Client: A tyrosine on one of the target's helices sits in the middle of the site. The target is a putative pre-16S rRNA nuclease from Piscirickettsia: MAREQIVLGFDFGMKRLGVAVGQTLLQSANPLAALKTRDGIPAWDEIAKLITEWQPNYLIVGRPLHMNGQMIDPISYAARKFANRLHERFKLPVIQVDERLSSIEAKSRLQRQDQLDSMAAVVIIETWLHEQDQGQSDGE

My starting antibody Fv, numbered sequentially along each chain, is: VH: DVQLKQSGSSLVQPSQSLSVTCTVSGFVQTEYDIHWVRQSPGKGLEWLGVIQDGGSKVYNAAFISRLSITKDNSKSQVFFKMNSLQARDTAIYYCARLDPVFHDDDGEVYWGQGTSVTVSS VL: DIQVTQTPSSLSASLGGKVTITCKTSQDIEGDIAWYQHKPGKGPRLLIHYASKLQPGIPSRFSGSGSGRDYSFSISNLEPEDIATYYCLQDFNLETFGGGTKLEIK

Consultant: That tyrosine is Y77, and the target's R80, K81 and R85 lie nearby. All the structures and outcomes here are model predictions, untested by experiment.

Client: Do heavy-chain G54P and V58I make this binder stickier?

Consultant: No, far less sticky, by prediction. Both lie in CDR-H2, where G54 has no lasting contact and V58 rests against the target's P74 and Y77. The variant cannot be placed reliably. Proline may distort the loop, or isoleucine may crowd it. The starting design remains the template, our best so far.

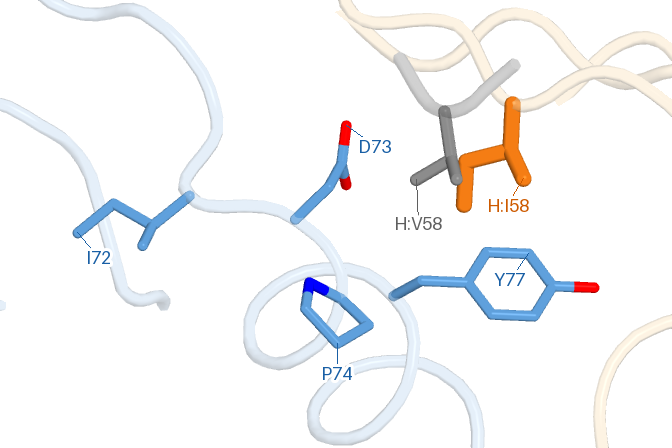
Heavy-chain V58I beside the target's P74 and Y77, with the old side chain gray, the new one orange and target residues blue. These views use one predicted model apiece and draw its polar contacts as dashes; the text counts only contacts that most of the models share.

Client: Do heavy-chain V50Y and light-chain E30L make it a weaker binder?

Consultant: Yes, much weaker in the model. V50, in CDR-H2, lies against the target's Y77, while E30, in CDR-L1, grazes I41. Again no dependable binding position emerges. Tyrosine might be too bulky there, or the lost acid might matter.

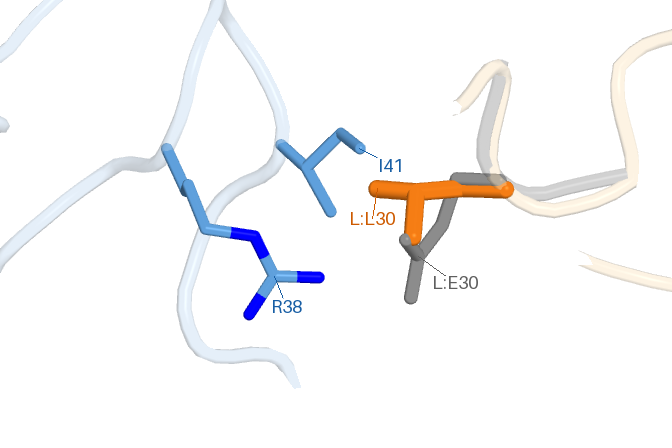
Light-chain E30L, laid onto the earlier pose, near the target's R38 and I41.

Client: Heavy-chain E31N and V58H would impair recognition. True?

Consultant: True, predicted recognition falls sharply. E31, in CDR-H1, only brushes the target's R80, and the variant's placement is too uncertain to read contacts from. Both rounds replacing V58 fare badly, suggesting that valine fits well, though neither isolates it.

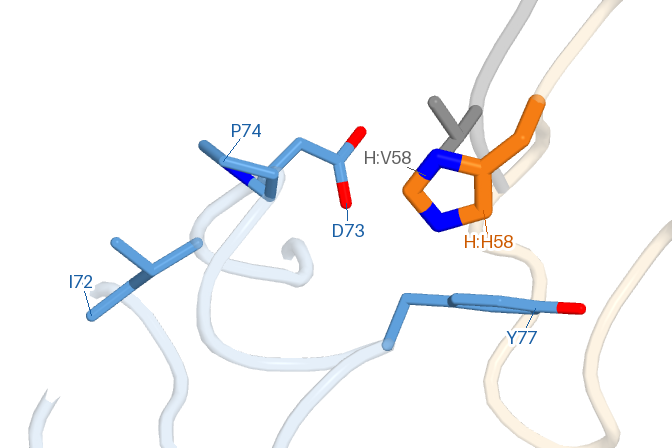
Heavy-chain V58H near the target's P74 and Y77.

Client: Would one anticipate weaker binding with heavy-chain D104R and light-chain K53R?

Consultant: No, better binding is predicted. Position 104, in CDR-H3, makes no steady contact either way. In CDR-L2, R53 keeps lysine's salt bridge to the target's E88 and adds a hydrogen bond to its backbone, despite the like charge of K91 nearby. Arginine's broader hydrogen-bonding group may explain the gain. Both swaps enter the template.

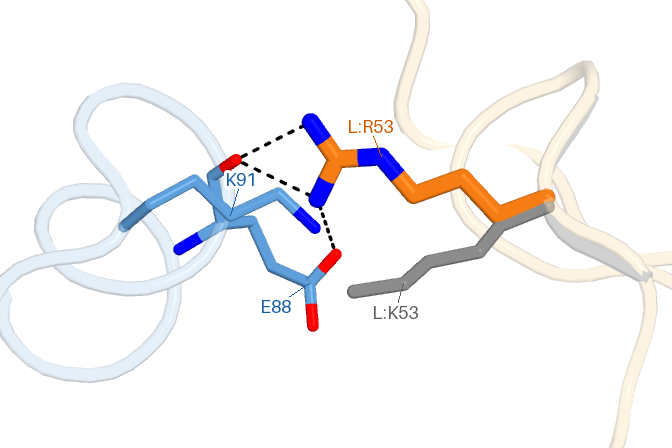
Light-chain K53R by the target's E88 and K91, with the old binder laid onto the new pose.

Client: Do heavy-chain G54D and light-chain E30D make it stickier?

Consultant: Yes, the model expects so. G54 only skims the target's G69, whereas D54 forms a salt bridge with R63 and a hydrogen bond with H66. Light-chain D30 keeps the bonds that glutamate makes in this template to W44 and R89, adding a salt bridge to R85 and contact with I41. Acids plausibly suit these arginine-bearing patches, although the pose also shifts. Both swaps carry forward.

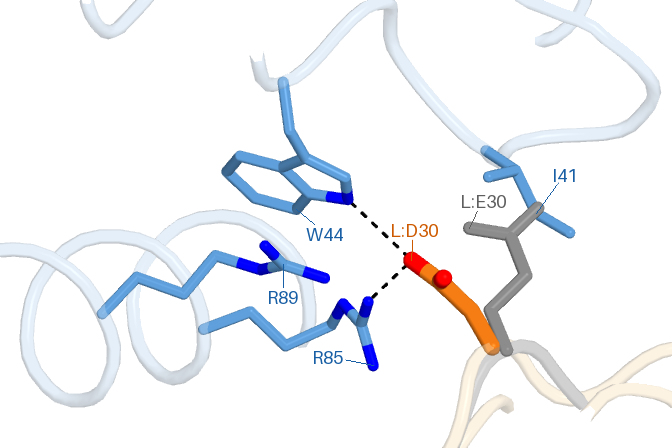
Light-chain E30D among the target's I41, W44, R85 and R89, with the old binder laid onto the new pose.

Client: Do light-chain L94Y and E95V, in CDR-L3, make it a weaker binder?

Consultant: Yes, predicted binding weakens. L94 sits against the target's P74 and Y77; tyrosine keeps Y77 and hydrogen-bonds to D73. V95 gives up glutamate's salt bridge with K81, and heavy-chain V50 and Q52 lose their hold on Y77. Those losses probably outweigh the gains, so the template stands.

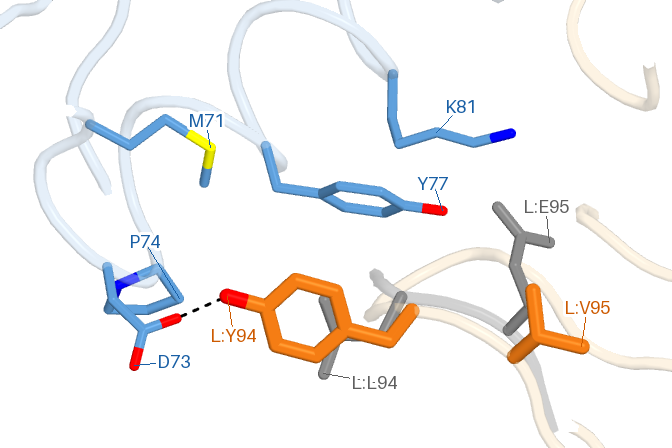
Light-chain L94Y and E95V around the target's D73, P74, Y77 and K81.

Client: Light-chain D30Y and N93V would impair recognition. True?

Consultant: True, by prediction. Y30 spreads over the target's I41, A43, W44 and D45, but the salt bridges to R85 and R89 vanish and the pose moves. Position 93, in CDR-L3, touches A78 either way. Extra surface seemingly fails to replace the charge.

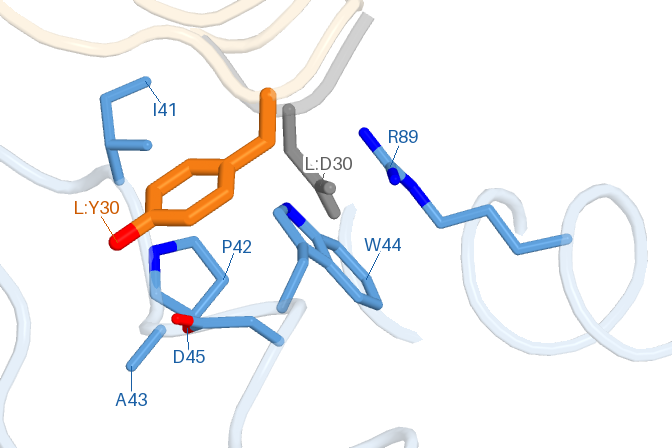
Light-chain D30Y near the target's I41, W44 and R89, with the old binder laid onto the new pose.

Client: Would one anticipate weaker binding with heavy-chain P100S and light-chain D30I?

Consultant: Yes, far weaker binding is predicted. Position 100, in CDR-H3, just grazes the target's N84 before and after. I30 leans on I41 and W44 but cannot make aspartate's hydrogen bonds or salt bridges from its side chain. Losing proline may also loosen the heavy-chain loop.

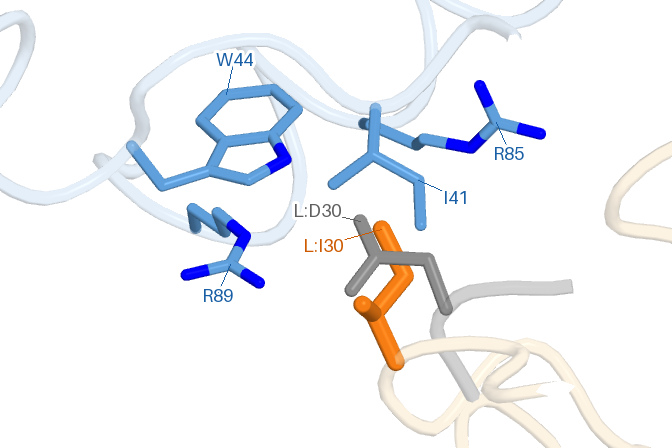
Light-chain D30I near the target's I41, W44, R85 and R89.

Client: Do heavy-chain D53E and light-chain F92L make it stickier?

Consultant: No, less sticky in the model. In CDR-H2, E53 retains the salt bridges to the target's R63 and R80. In CDR-L3, L92 keeps I41 but loses G40. Heavy-chain K57 also loses backbone hydrogen bonds to Q70 and I72, so perhaps the longer acid displaces its loop.

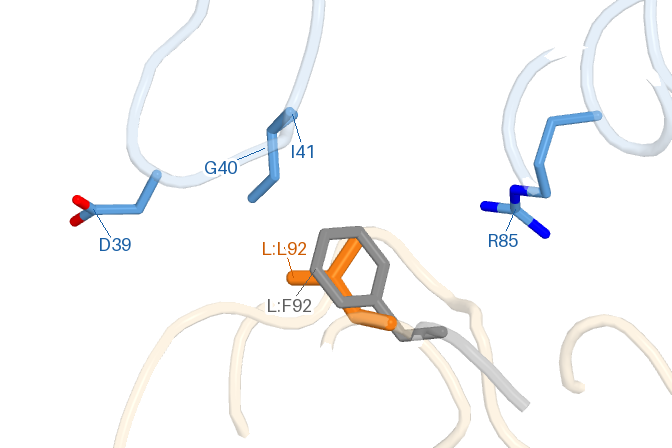
Light-chain F92L beside the target's G40 and I41.

Client: Do heavy-chain Q52L and light-chain D91L make it a weaker binder?

Consultant: No, a stronger one, by prediction. In CDR-H2, Q52 rests on the target's Y77, while leucine also reaches M71 and R80. In CDR-L3, L91 trades a salt bridge with K81 for a backbone hydrogen bond. The pose shifts, bringing heavy-chain S56 and V58 against M71. Better nonpolar packing is a likely reason, and both swaps join the template.

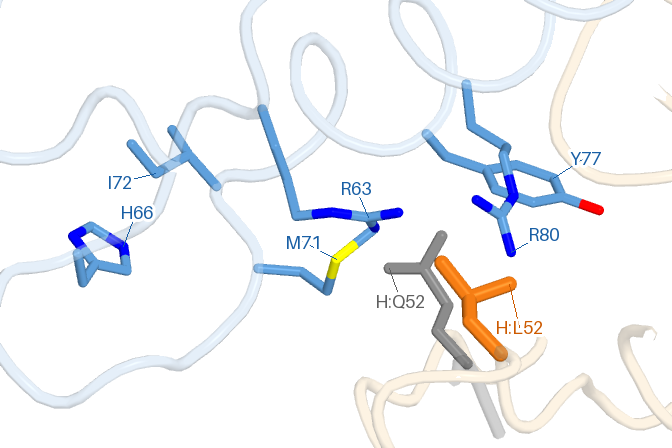
Heavy-chain Q52L among the target's M71, Y77 and R80.

Client: Heavy-chain K57R and F102L would impair recognition. True?

Consultant: Not true; predicted recognition stays about steady. Position 57, in CDR-H2, only brushes the target's M71 either way. F102, in CDR-H3, skims R80, N84 and H87, and leucine still skims N84 and H87. Such light contacts probably leave little to lose. The template is unchanged.

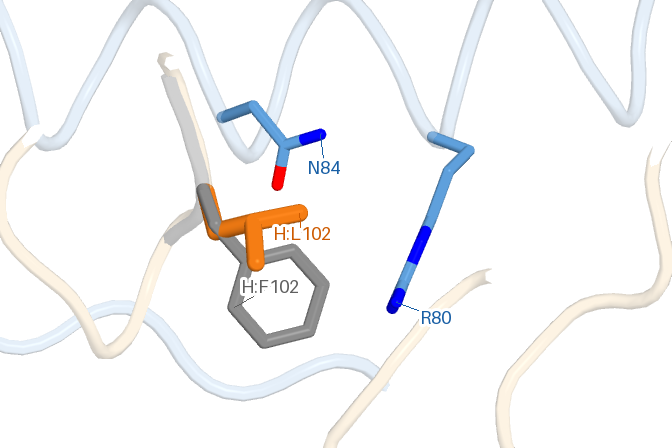
Heavy-chain F102L near the target's R80 and N84.

Client: Would one anticipate weaker binding with heavy-chain H103E and light-chain F92L?

Consultant: No, comparable binding is predicted. H103, in CDR-H3, nestles against the target's R80, A83, N84 and V94 and hydrogen-bonds to N84; E103 makes only a backbone hydrogen bond to H87. Light-chain L92 keeps I41 but drops G40 and R85. The contacts don't explain why this costs so little. Neither swap is kept.

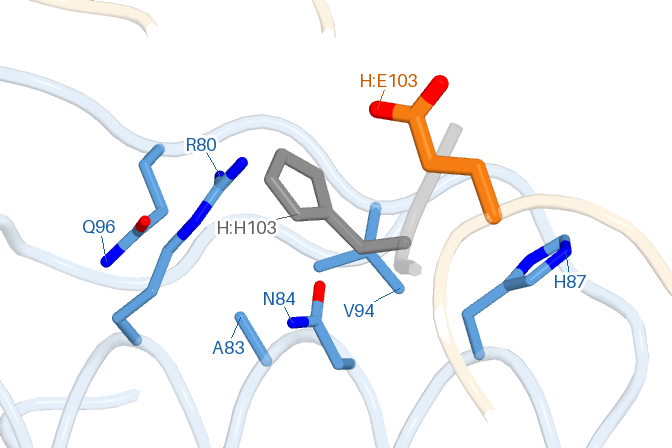
Heavy-chain H103E near the target's R80, A83, N84, H87 and V94.

Client: Do heavy-chain D54Y and light-chain Y50E make it stickier?

Consultant: No, about equally sticky in the model. Y54 exchanges the salt bridge with the target's R63 for packing against R63, L65 and R80. In CDR-L2, Y50 hardly reaches R85, whereas E50 forms salt bridges with R85 and R89. Gains and losses may cancel, and the template stays.

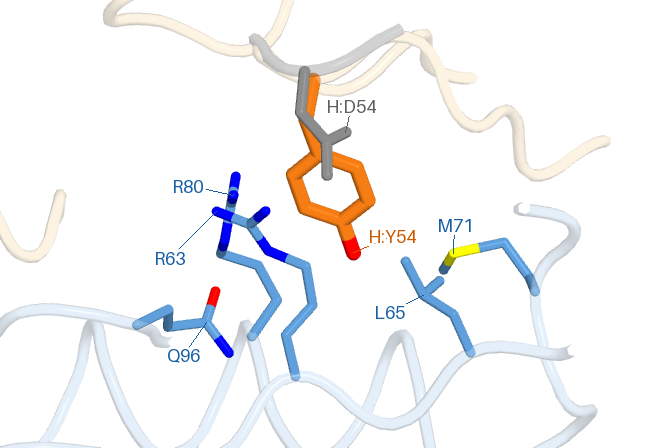
Heavy-chain D54Y beside the target's R63, L65 and R80.

Client: Do light-chain D30P and N93T make it a weaker binder?

Consultant: Yes, weaker binding is expected. P30 still meets the target's I41 but loses the hydrogen bond to W44, which may be the cost. N93 brushes P74, Y77 and A78, and threonine only Y77.

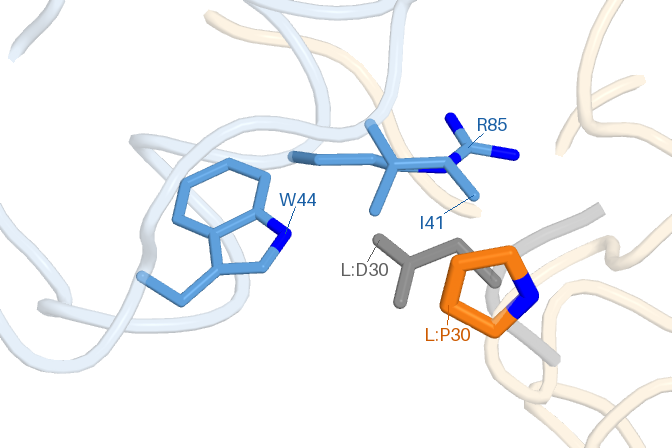
Light-chain D30P near the target's I41, W44 and R85.

Client: Which design comes out best overall?

Consultant: The template with heavy-chain Q52L, G54D and D104R and light-chain E30D, K53R and D91L. Its predicted binding is far better than the start's, with a confidently modelled interface: VH: DVQLKQSGSSLVQPSQSLSVTCTVSGFVQTEYDIHWVRQSPGKGLEWLGVILDDGSKVYNAAFISRLSITKDNSKSQVFFKMNSLQARDTAIYYCARLDPVFHRDDGEVYWGQGTSVTVSS VL: DIQVTQTPSSLSASLGGKVTITCKTSQDIDGDIAWYQHKPGKGPRLLIHYASRLQPGIPSRFSGSGSGRDYSFSISNLEPEDIATYYCLQLFNLETFGGGTKLEIK

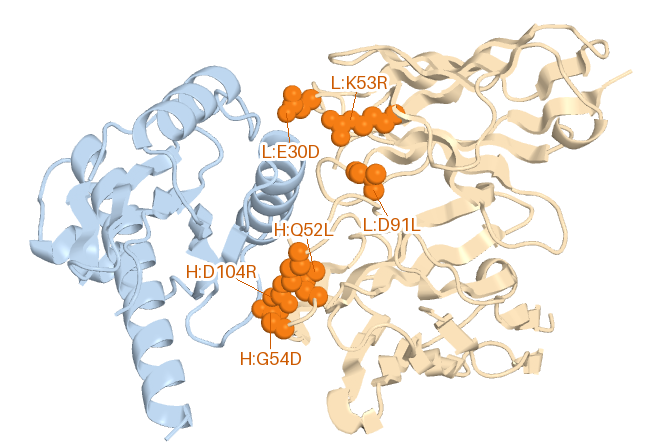
The final complex, with the target pale blue, the binder pale orange and side chains that differ from the start as orange spheres.

Client: What does this target want from a binder?

Consultant: The predictions favor modest nonpolar side chains around the target's M71 and Y77, supplied by heavy-chain V50, L52 and V58. Around those, they favor acids facing the target's positive charges: heavy-chain D33 and D53 at R80, D54 at R63, and heavy-chain D99 and light-chain E95 at K81. Light-chain D32 meets R85, while light-chain R53 answers the acidic E88.

The most consistent preference is an acid at light-chain 30, hydrogen-bonding to W44. The predictions argue against leucine, isoleucine, tyrosine or proline there, against added bulk at heavy-chain 50 and 58, and against removing light-chain E95. Heavy-chain 57, 102 and 103 look more tolerant. Because every swap comes paired with another, each single-position preference remains an inference.